# Reading a minibinder interface with an enterococcal GW domain

Target, from a GW dipeptide domain-containing protein of an unclassified Enterococcus: MANTRVTVEIQKYKMLHKDQKYSVDTLPWGMSGYVKKANSKDYAGKVIKLTQQAGPYYYSPDLKGWIDYKALDTVEKINQALTIKNGGYQINPLPWYQGVPVLGNTKDNIGKKVTATGKKGGYYYISNLGWIDHRAF

Starting minibinder, 86 residues: MIELEASGPDDPDDPEPREIPESELADAVVSLIDASADDDRDPGDPKFMVEAVNRRTGFTGWKEFDDEAEAVAAYRELRRAVRAGR

Folding the sequences together gives this model.
């Protein structure tokens, strides 16, 4: 016997929470036959699109799975073309990140044209690079 | 009337519990989800969930239960409220 979940179509953007550890599943809670694909901690800081909701659970095509809302954090969705102008800024997996390892440095990317898809505080999320202080642009 | 954890389509943050608005009730689908027989359920997961969903607006409300009688009572209360709000 399989449960049915009522879903709604949505369009939201969120950042995966810095510290939360939730399953990414093939089906939302309450449905039989689900498979755990991943853990949200492996995607911390990633800006993801949400396209369906079933109660407290959201589907993300970026994760190809369902996740509990508690794994999600706020982010300003943007779509902004930028050029890296100033070196010396870390490229980080998270905004306000001060840990190691870092993903790179803007000194190695001067002149690179990028697209910012998320903003949180004074930081931009750059697809395929990471989080960078706004002053690098 | 029963308070639900509720999420509107335009609200990015988690709201506090609230009664389902009457404007959402007329078109709402009310569900009782029973996961009590799921042997793979994590120890902290609920056994039951009652939902009210307005597919037209995207309004979604839910409440979790471990006790079947409480879940069934909540489910019946929401169904009555939907019928009354038509």
């Amino acid at each position: 016997m399989a449960n049915t979940r009522v879903t709604v179509e949505i369009q939201k953007y969120k950042m995966l929470h810095k510290d939360q550890k939730y399953s990414v599943d093939t089906l939302p809670w309450g449905m039989s036959g689900y498979v755990k694909k991943a853990n949200s901690k492996d995607y911390a800081g990633k800006v993801i699109k949400l396209t369906q909701q079933a109660g407290p659970y959201y589907y993300s095509p970026d994760l190809k799975g369902w996740i509990d809302y508690k794994a999600l954090d706020t982010v300003e969705k943007i779509n902004q073309a930028l050029t890296i102008k100033n070196g010396g800024y870390q490229i980080n997996p998270l905004p306000w990140y001060q840990g190691v390892p870092v993903l790179g440095n803007t000194k190695d990317n001067i002149g690179k044209k990028v697209t910012a898809t998320g903003k949180k505080g004074g930081y931009y999320y750059i697809s395929n690079l990471g989080w960078i202080d706004h002053r690098a642009f | 009337m029963i308070e639900l954890e509720a999420s509107g389509p335009d609200d990015p943050d988690d709201p506090e519990p609230r009664e389902i608005p009457e404007s959402e009730l007329a078109d709402a689908v009310v569900s009782l989800i029973d996961a009590s027989a799921d042997d793979d359920r994590d120890p902290g997961d609920p056994k039951f969930m009652v939902e009210a969903v307005n597919r037209r607006t995207g309004f979604t409300g839910w409440k979790e239960f471990d006790d079947e009688a409480e879940a069934v009572a909540a489910y019946r209360e929401l169904r009555r409220a939907v019928r009354a709000g038509r």

The target site offers an aromatic surface at Trp29, nonpolar side chains at Val6, Val8, Pro56 and Leu72, and positive charges at Arg5, Lys12 and Lys14. The binder meets it with three strands and several loops. Below, target residues are always marked as such; all others belong to the binder.

Every structure and binding outcome here is a computer prediction, not a measurement.

## D13L and P46F

What's the verdict on D13L with P46F? Favourable: predicted binding improves.

Asp13 only grazes target Lys14, whereas leucine rests against target Lys14 and Leu72. Phe46 keeps proline's contact with target Trp29, adds a backbone hydrogen bond to it, and reaches target Gly30 and Tyr57. The binder shifts, losing backbone hydrogen bonds to target Lys12 and Lys14. Added nonpolar contact plausibly outweighs that loss, though neither change can be credited alone. Both enter the running best.

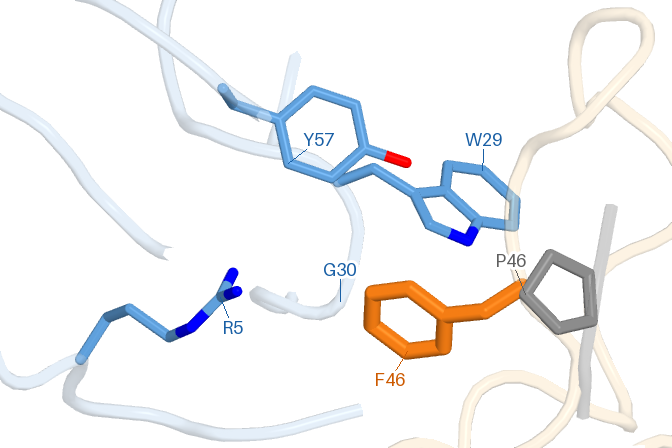
P46F, with the old side chain gray, the new one orange, and target Arg5, Trp29, Gly30 and Tyr57 blue. Only one of the repeated predictions is pictured each time, with dashes for its possible hydrogen bonds; the description keeps to bonds found in a majority of the models.

## S7Y, I33F, D45W and R55W

Are S7Y, I33F, D45W and R55W likely to harm binding? Yes, they are predicted to be very harmful.

In the running best, Ile33 touches target Arg5 and Gly30, while Asp45 and Arg55 hydrogen-bond to target Tyr57 and Thr7, respectively. Four aromatic replacements may crowd the interface, but the mutant cannot be placed reliably, so its contacts are unknown.

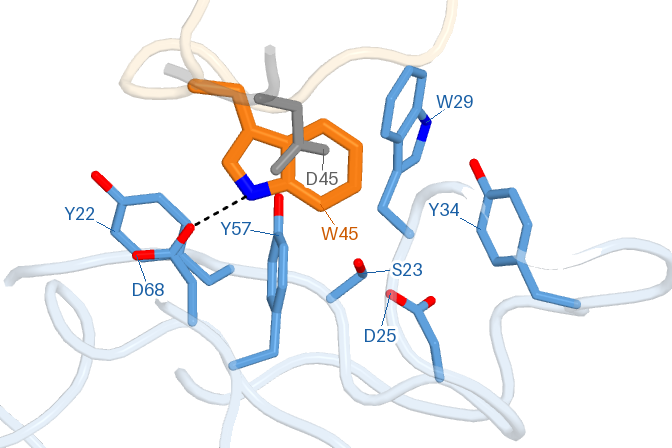
D45W amid target Tyr22, Trp29, Tyr57 and Asp68.

## S7I, E24D, D38S and T60I

Is the S7I, E24D, D38S and T60I mutant worse at binding than the running best? No, it is predicted to be better.

Ile60 retains threonine's contact with target Gln53 and adds target Val8, a natural partner for a nonpolar side chain. Ile7 stays marginal, Asp24 makes no lasting contact, and Ser38 keeps target Trp29 while giving up target Met1 and Tyr34. As the binder resettles, Asp11 engages target Lys12 and Lys14, and Glu51 hydrogen-bonds to the backbone of target Gly55. The benefit may therefore be partly indirect. All four changes carry forward.

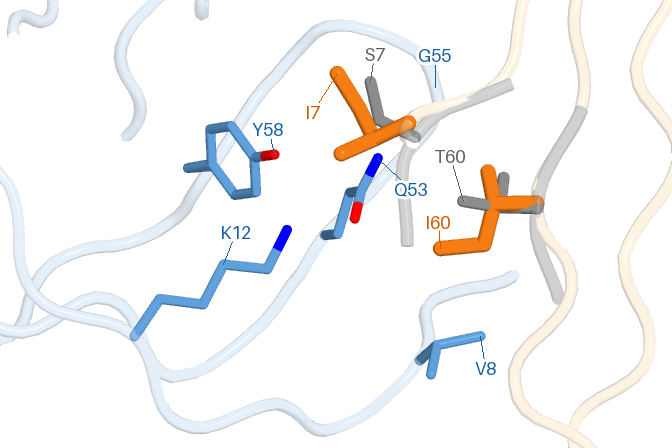
T60I and S7I with target Val8, Lys12, Gln53 and Tyr58.

## D11Q and A35V

What do D11Q and A35V mean for binding? Greatly reduced binding is predicted.

Asp11 forms salt bridges with target Lys12 and Lys14; neutral glutamine cannot, and merely brushes the latter. Position 35 moves from target Trp29 to Gly30, and Phe46 loses its backbone hydrogen bond. Both lost charge pairing and a disturbed loop could contribute.

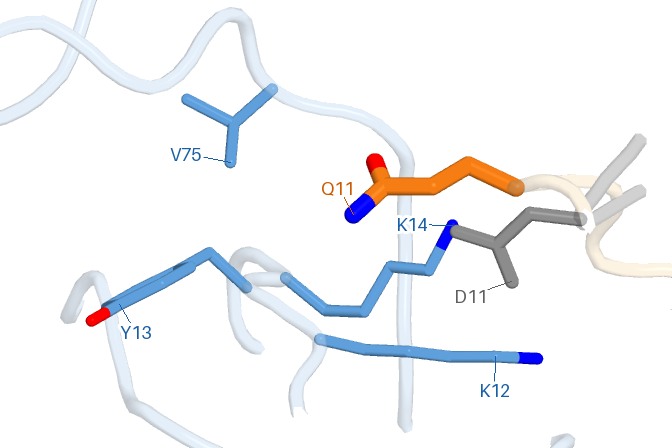
D11Q beside target Lys12 and Lys14.

## L13M, S38G, D42N and V53F

Should the L13M, S38G, D42N and V53F mutant be considered a downgrade? Yes, a large one in the prediction.

Asn42 gains hydrogen bonds to target Ser23, and Phe53 reaches target Val8 as well as Val6. However, Met13 trades target Asp73 and Thr74 for Lys14, Gly38 scarcely meets target Trp29, and Asp11 loses its salt bridge to target Lys12. The new contacts apparently fail to repay those lost.

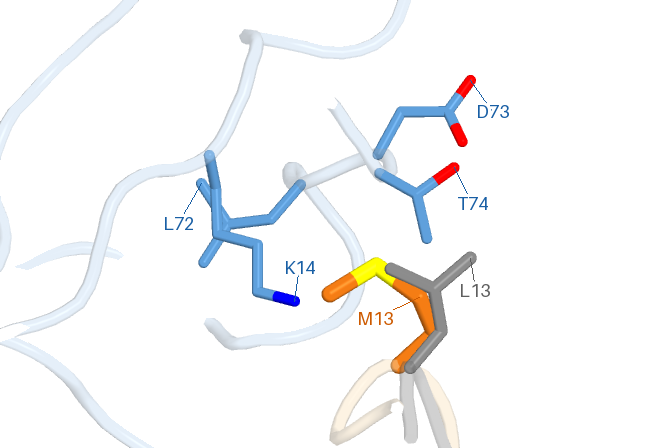
L13M with target Lys14, Leu72, Asp73 and Thr74.

## A35L, F46Y, E51S and R55Q

Would you expect A35L, F46Y, E51S and R55Q to help engage the target? No, they are expected to hinder engagement severely.

Serine cannot reproduce the salt bridge from Glu51 to target Arg5, and both Ala35 and Phe46 grow where they already touch target Trp29. These are possible causes only, since no dependable bound arrangement emerges.

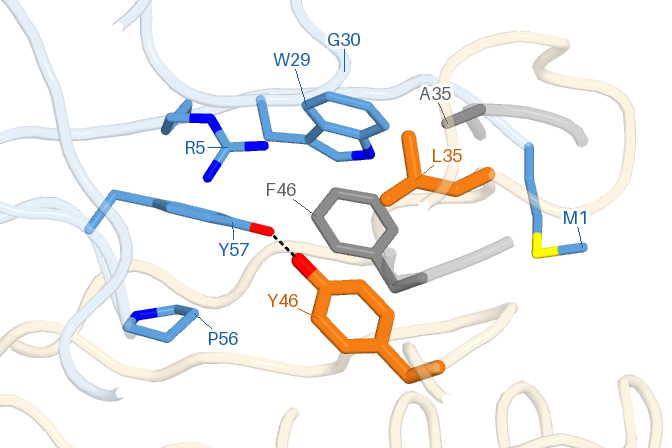
F46Y and A35L near target Trp29, Gly30 and Tyr57.

## D11Q and P15E

What's the verdict on D11Q with P15E? Unfavourable, with much weaker predicted binding.

Gln11 abandons target Lys12 and Lys14, and Glu15 loses the contact proline makes with target Tyr69. Both mutants containing D11Q fare badly, suggesting that the negative charge matters, although neither isolates it.

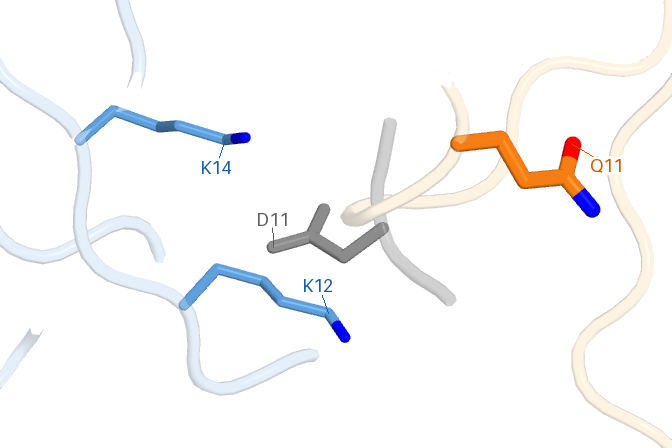
D11Q with target Lys12 and Lys14.

## R41Q, D45Y, E51Y and G58D

Are R41Q, D45Y, E51Y and G58D likely to be harmful? Yes, computed binding falls sharply.

Tyr51 loses glutamate's links to target Arg5 and Gly55 and finds no substitute. In the shifted complex, Gln41 leaves target Trp29 for Ser23, Tyr45 adds target Tyr22, and Asp58 has no stable partner. Asp11 also releases target Lys12, so broken charge pairs are a plausible cause.

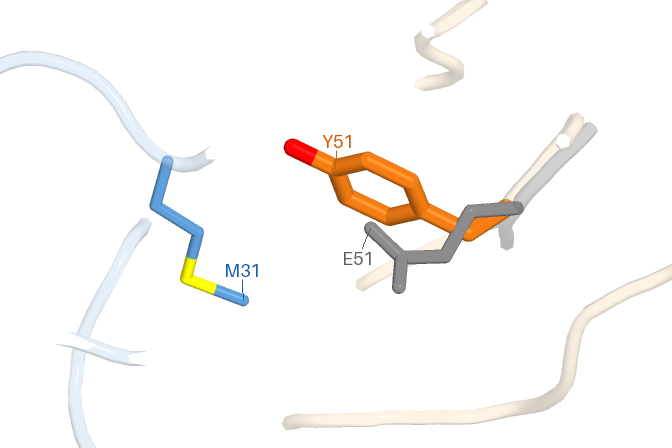
E51Y near target Met31, with the old binder laid onto the new pose.

## P15I and R55V

Does the P15I and R55V mutant bind worse than the running best? Yes, far worse, as modelled.

Ile15 preserves the contact with target Tyr69. Arg55 lies against target Val6 and hydrogen-bonds to the backbone of target Thr7, but the shorter valine hardly reaches either. Asp34 and Phe46 also lose backbone hydrogen bonds. Lost reach may matter, as may the removal of proline's stiffness from a loop.

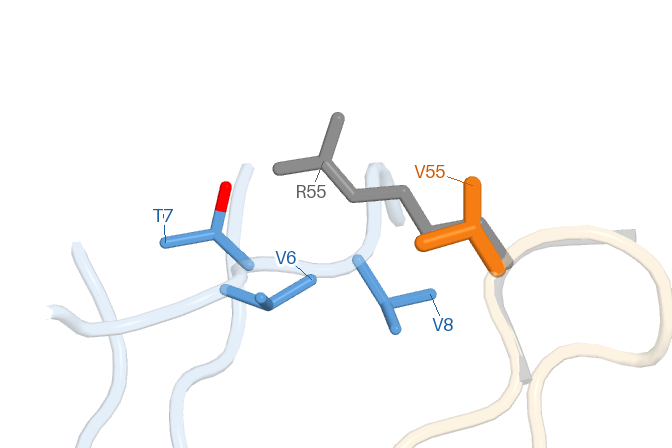
R55V beside target Val6, Thr7 and Val8.

## I7S, L13D, I33L and I60T

What is the binding consequence of I7S, L13D, I33L and I60T? Predicted binding is reduced.

Three changes restore starting residues. Ser7 remains peripheral, Asp13 leaves the target's Leu72 to Thr74 stretch, and Thr60 exchanges target Val8 for Gly55. Leu33 keeps target Arg5 but not Gly30, and Asp11 loses its bridge to target Lys12. The result fits a role for nonpolar packing at 13 and 60 without separating them.

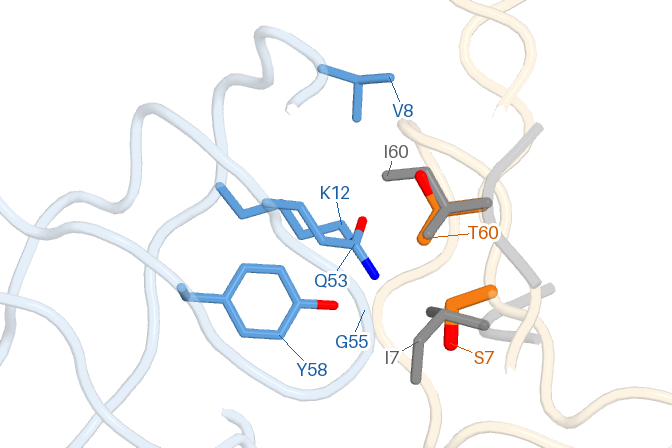
I60T and I7S with target Val8, Gln53, Gly55 and Tyr58.

## D40Q, R41P, E51R and I60S

Is the D40Q, R41P, E51R and I60S mutant a downgrade? Yes, a steep predicted downgrade.

Reversing the charge at 51 removes the salt bridge to target Arg5; in a shifted complex, the new arginine meets target Thr4, Ala54 and Gly55. Gln40 gains target Tyr34, but Pro41 loses target Trp29 and Ser60 loses target Val8. Charge and packing probably both suffer.

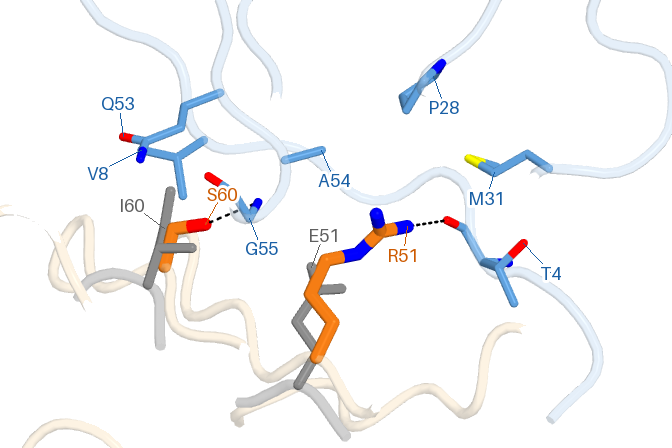
E51R and I60S among target Thr4, Val8, Gln53 and Gly55.

## L13D and P15V

Would you expect L13D and P15V to help? No, they are predicted to hinder engagement.

Val15 still touches target Tyr69. Asp13 exchanges leucine's packing for salt bridges to target Lys12 and Lys14 and a hydrogen bond to target Tyr58. Meanwhile, Asp11 loses its own bridge to target Lys12. The two aspartates may compete, so the added charge buys little while nonpolar contact is lost.

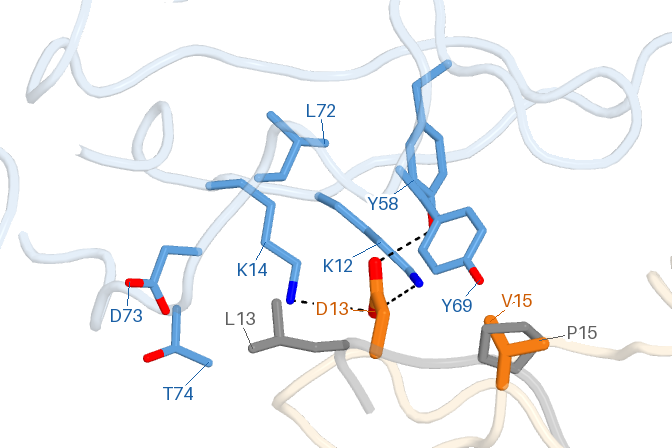
L13D and P15V with target Lys12, Lys14, Tyr69 and Leu72.

## L13E and M49A

What's the verdict on L13E with M49A? Strongly unfavourable for modelled binding.

Glutamate puts a charge where Leu13 touches target Leu72 and the acidic target Asp73. Alanine removes most of the side chain covering target Pro56. Either could be costly, but the mutant's placement is too uncertain to tell.

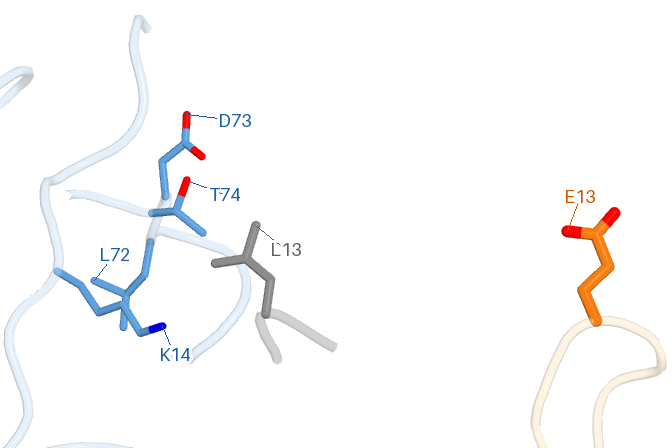
L13E laid onto the earlier design's pose, with target Lys14, Leu72, Asp73 and Thr74.

## D40I and I60L

Are D40I and I60L likely to harm binding? Yes, the prediction is weaker binding.

The binder docks differently. Position 40, previously at the fringe of target Trp29, now meets target Lys14, Lys70 and Asp73. Leu60 touches target Ala54 instead of Val8 and Gln53. With so much rearranged, local contacts cannot assign the cause.

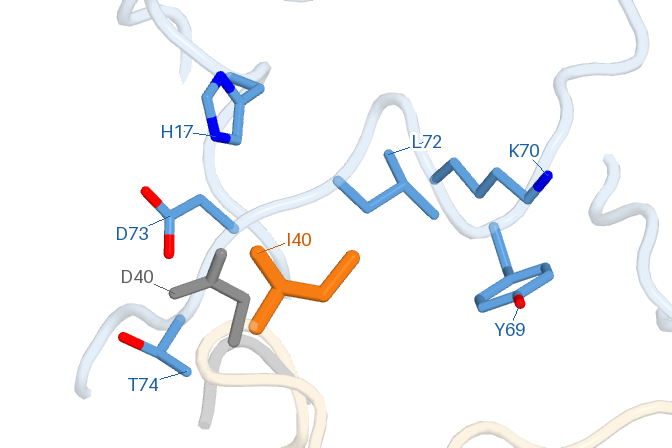
D40I near target Lys70 and Asp73, with the old binder laid onto the new pose.

## D14Q, F46N, R55G and I60L

Is the D14Q, F46N, R55G and I60L mutant worse than the running best? Yes, its computed binding is much worse.

Asn46 only skims target Trp29, and Gly55 has no side chain to reach target Val6 or Thr7. Position 14 makes little contact either way. Leu60 keeps isoleucine's partners and adds target Ala54 and Gly55, making the losses at 46 and 55 the likelier explanation.

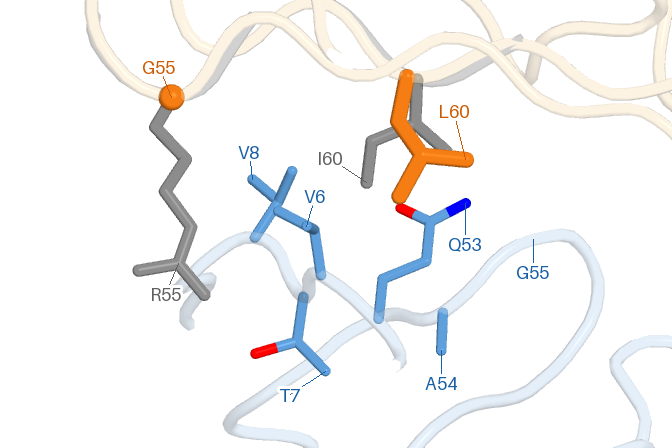
I60L and R55G with target Val6, Thr7, Val8 and Gln53.

## L13V, D45P, F46Y and E51Y

How do L13V, D45P, F46Y and E51Y affect binding? It is predicted to drop greatly.

The changes shorten Leu13, alter two neighbours of target Trp29, and remove the charge paired with target Arg5. No trustworthy complex is available to show which matters most.

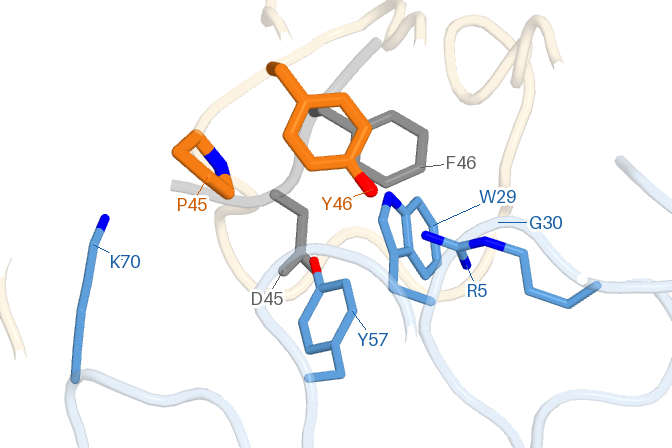
F46Y and D45P laid onto the earlier design's pose, with target Arg5, Trp29 and Tyr57.

## What this target wants

The best design overall carries S7I, D13L, E24D, D38S, P46F and T60I. Its interface is confidently modelled, and its predicted binding is far better than the start's.

Final sequence: MIELEAIGPDDPLDPEPREIPESDLADAVVSLIDASASDDRDPGDFKFMVEAVNRRTGFIGWKEFDDEAEAVAAYRELRRAVRAGR

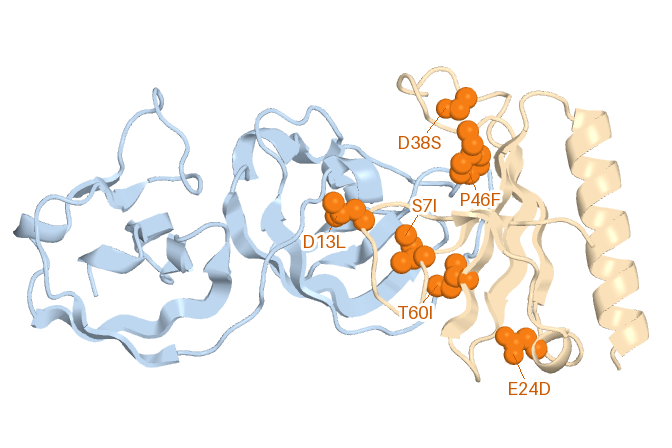
The whole final complex, with the target pale blue, the binder pale orange, and side chains that differ from the start as orange spheres.

Because every mutant combines changes, preferences at single positions remain inferences. The predictions favour nonpolar side chains at three spots: leucine at 13 against target Leu72, phenylalanine at 46 against target Trp29 and Tyr57, and isoleucine at 60 against target Val8. They favour acids at 11 and 51, paired with the target's lysines and Arg5, and a long hydrogen-bond donor at 55 reaching the backbone of target Thr7. Met49 and the untested Trp62 cover target Pro56.

The predictions argue against removing those acids, making 13, 46 or 60 polar, shortening Arg55, or adding further bulk around target Trp29. New contacts appear to be worth little when they come at the cost of these interactions.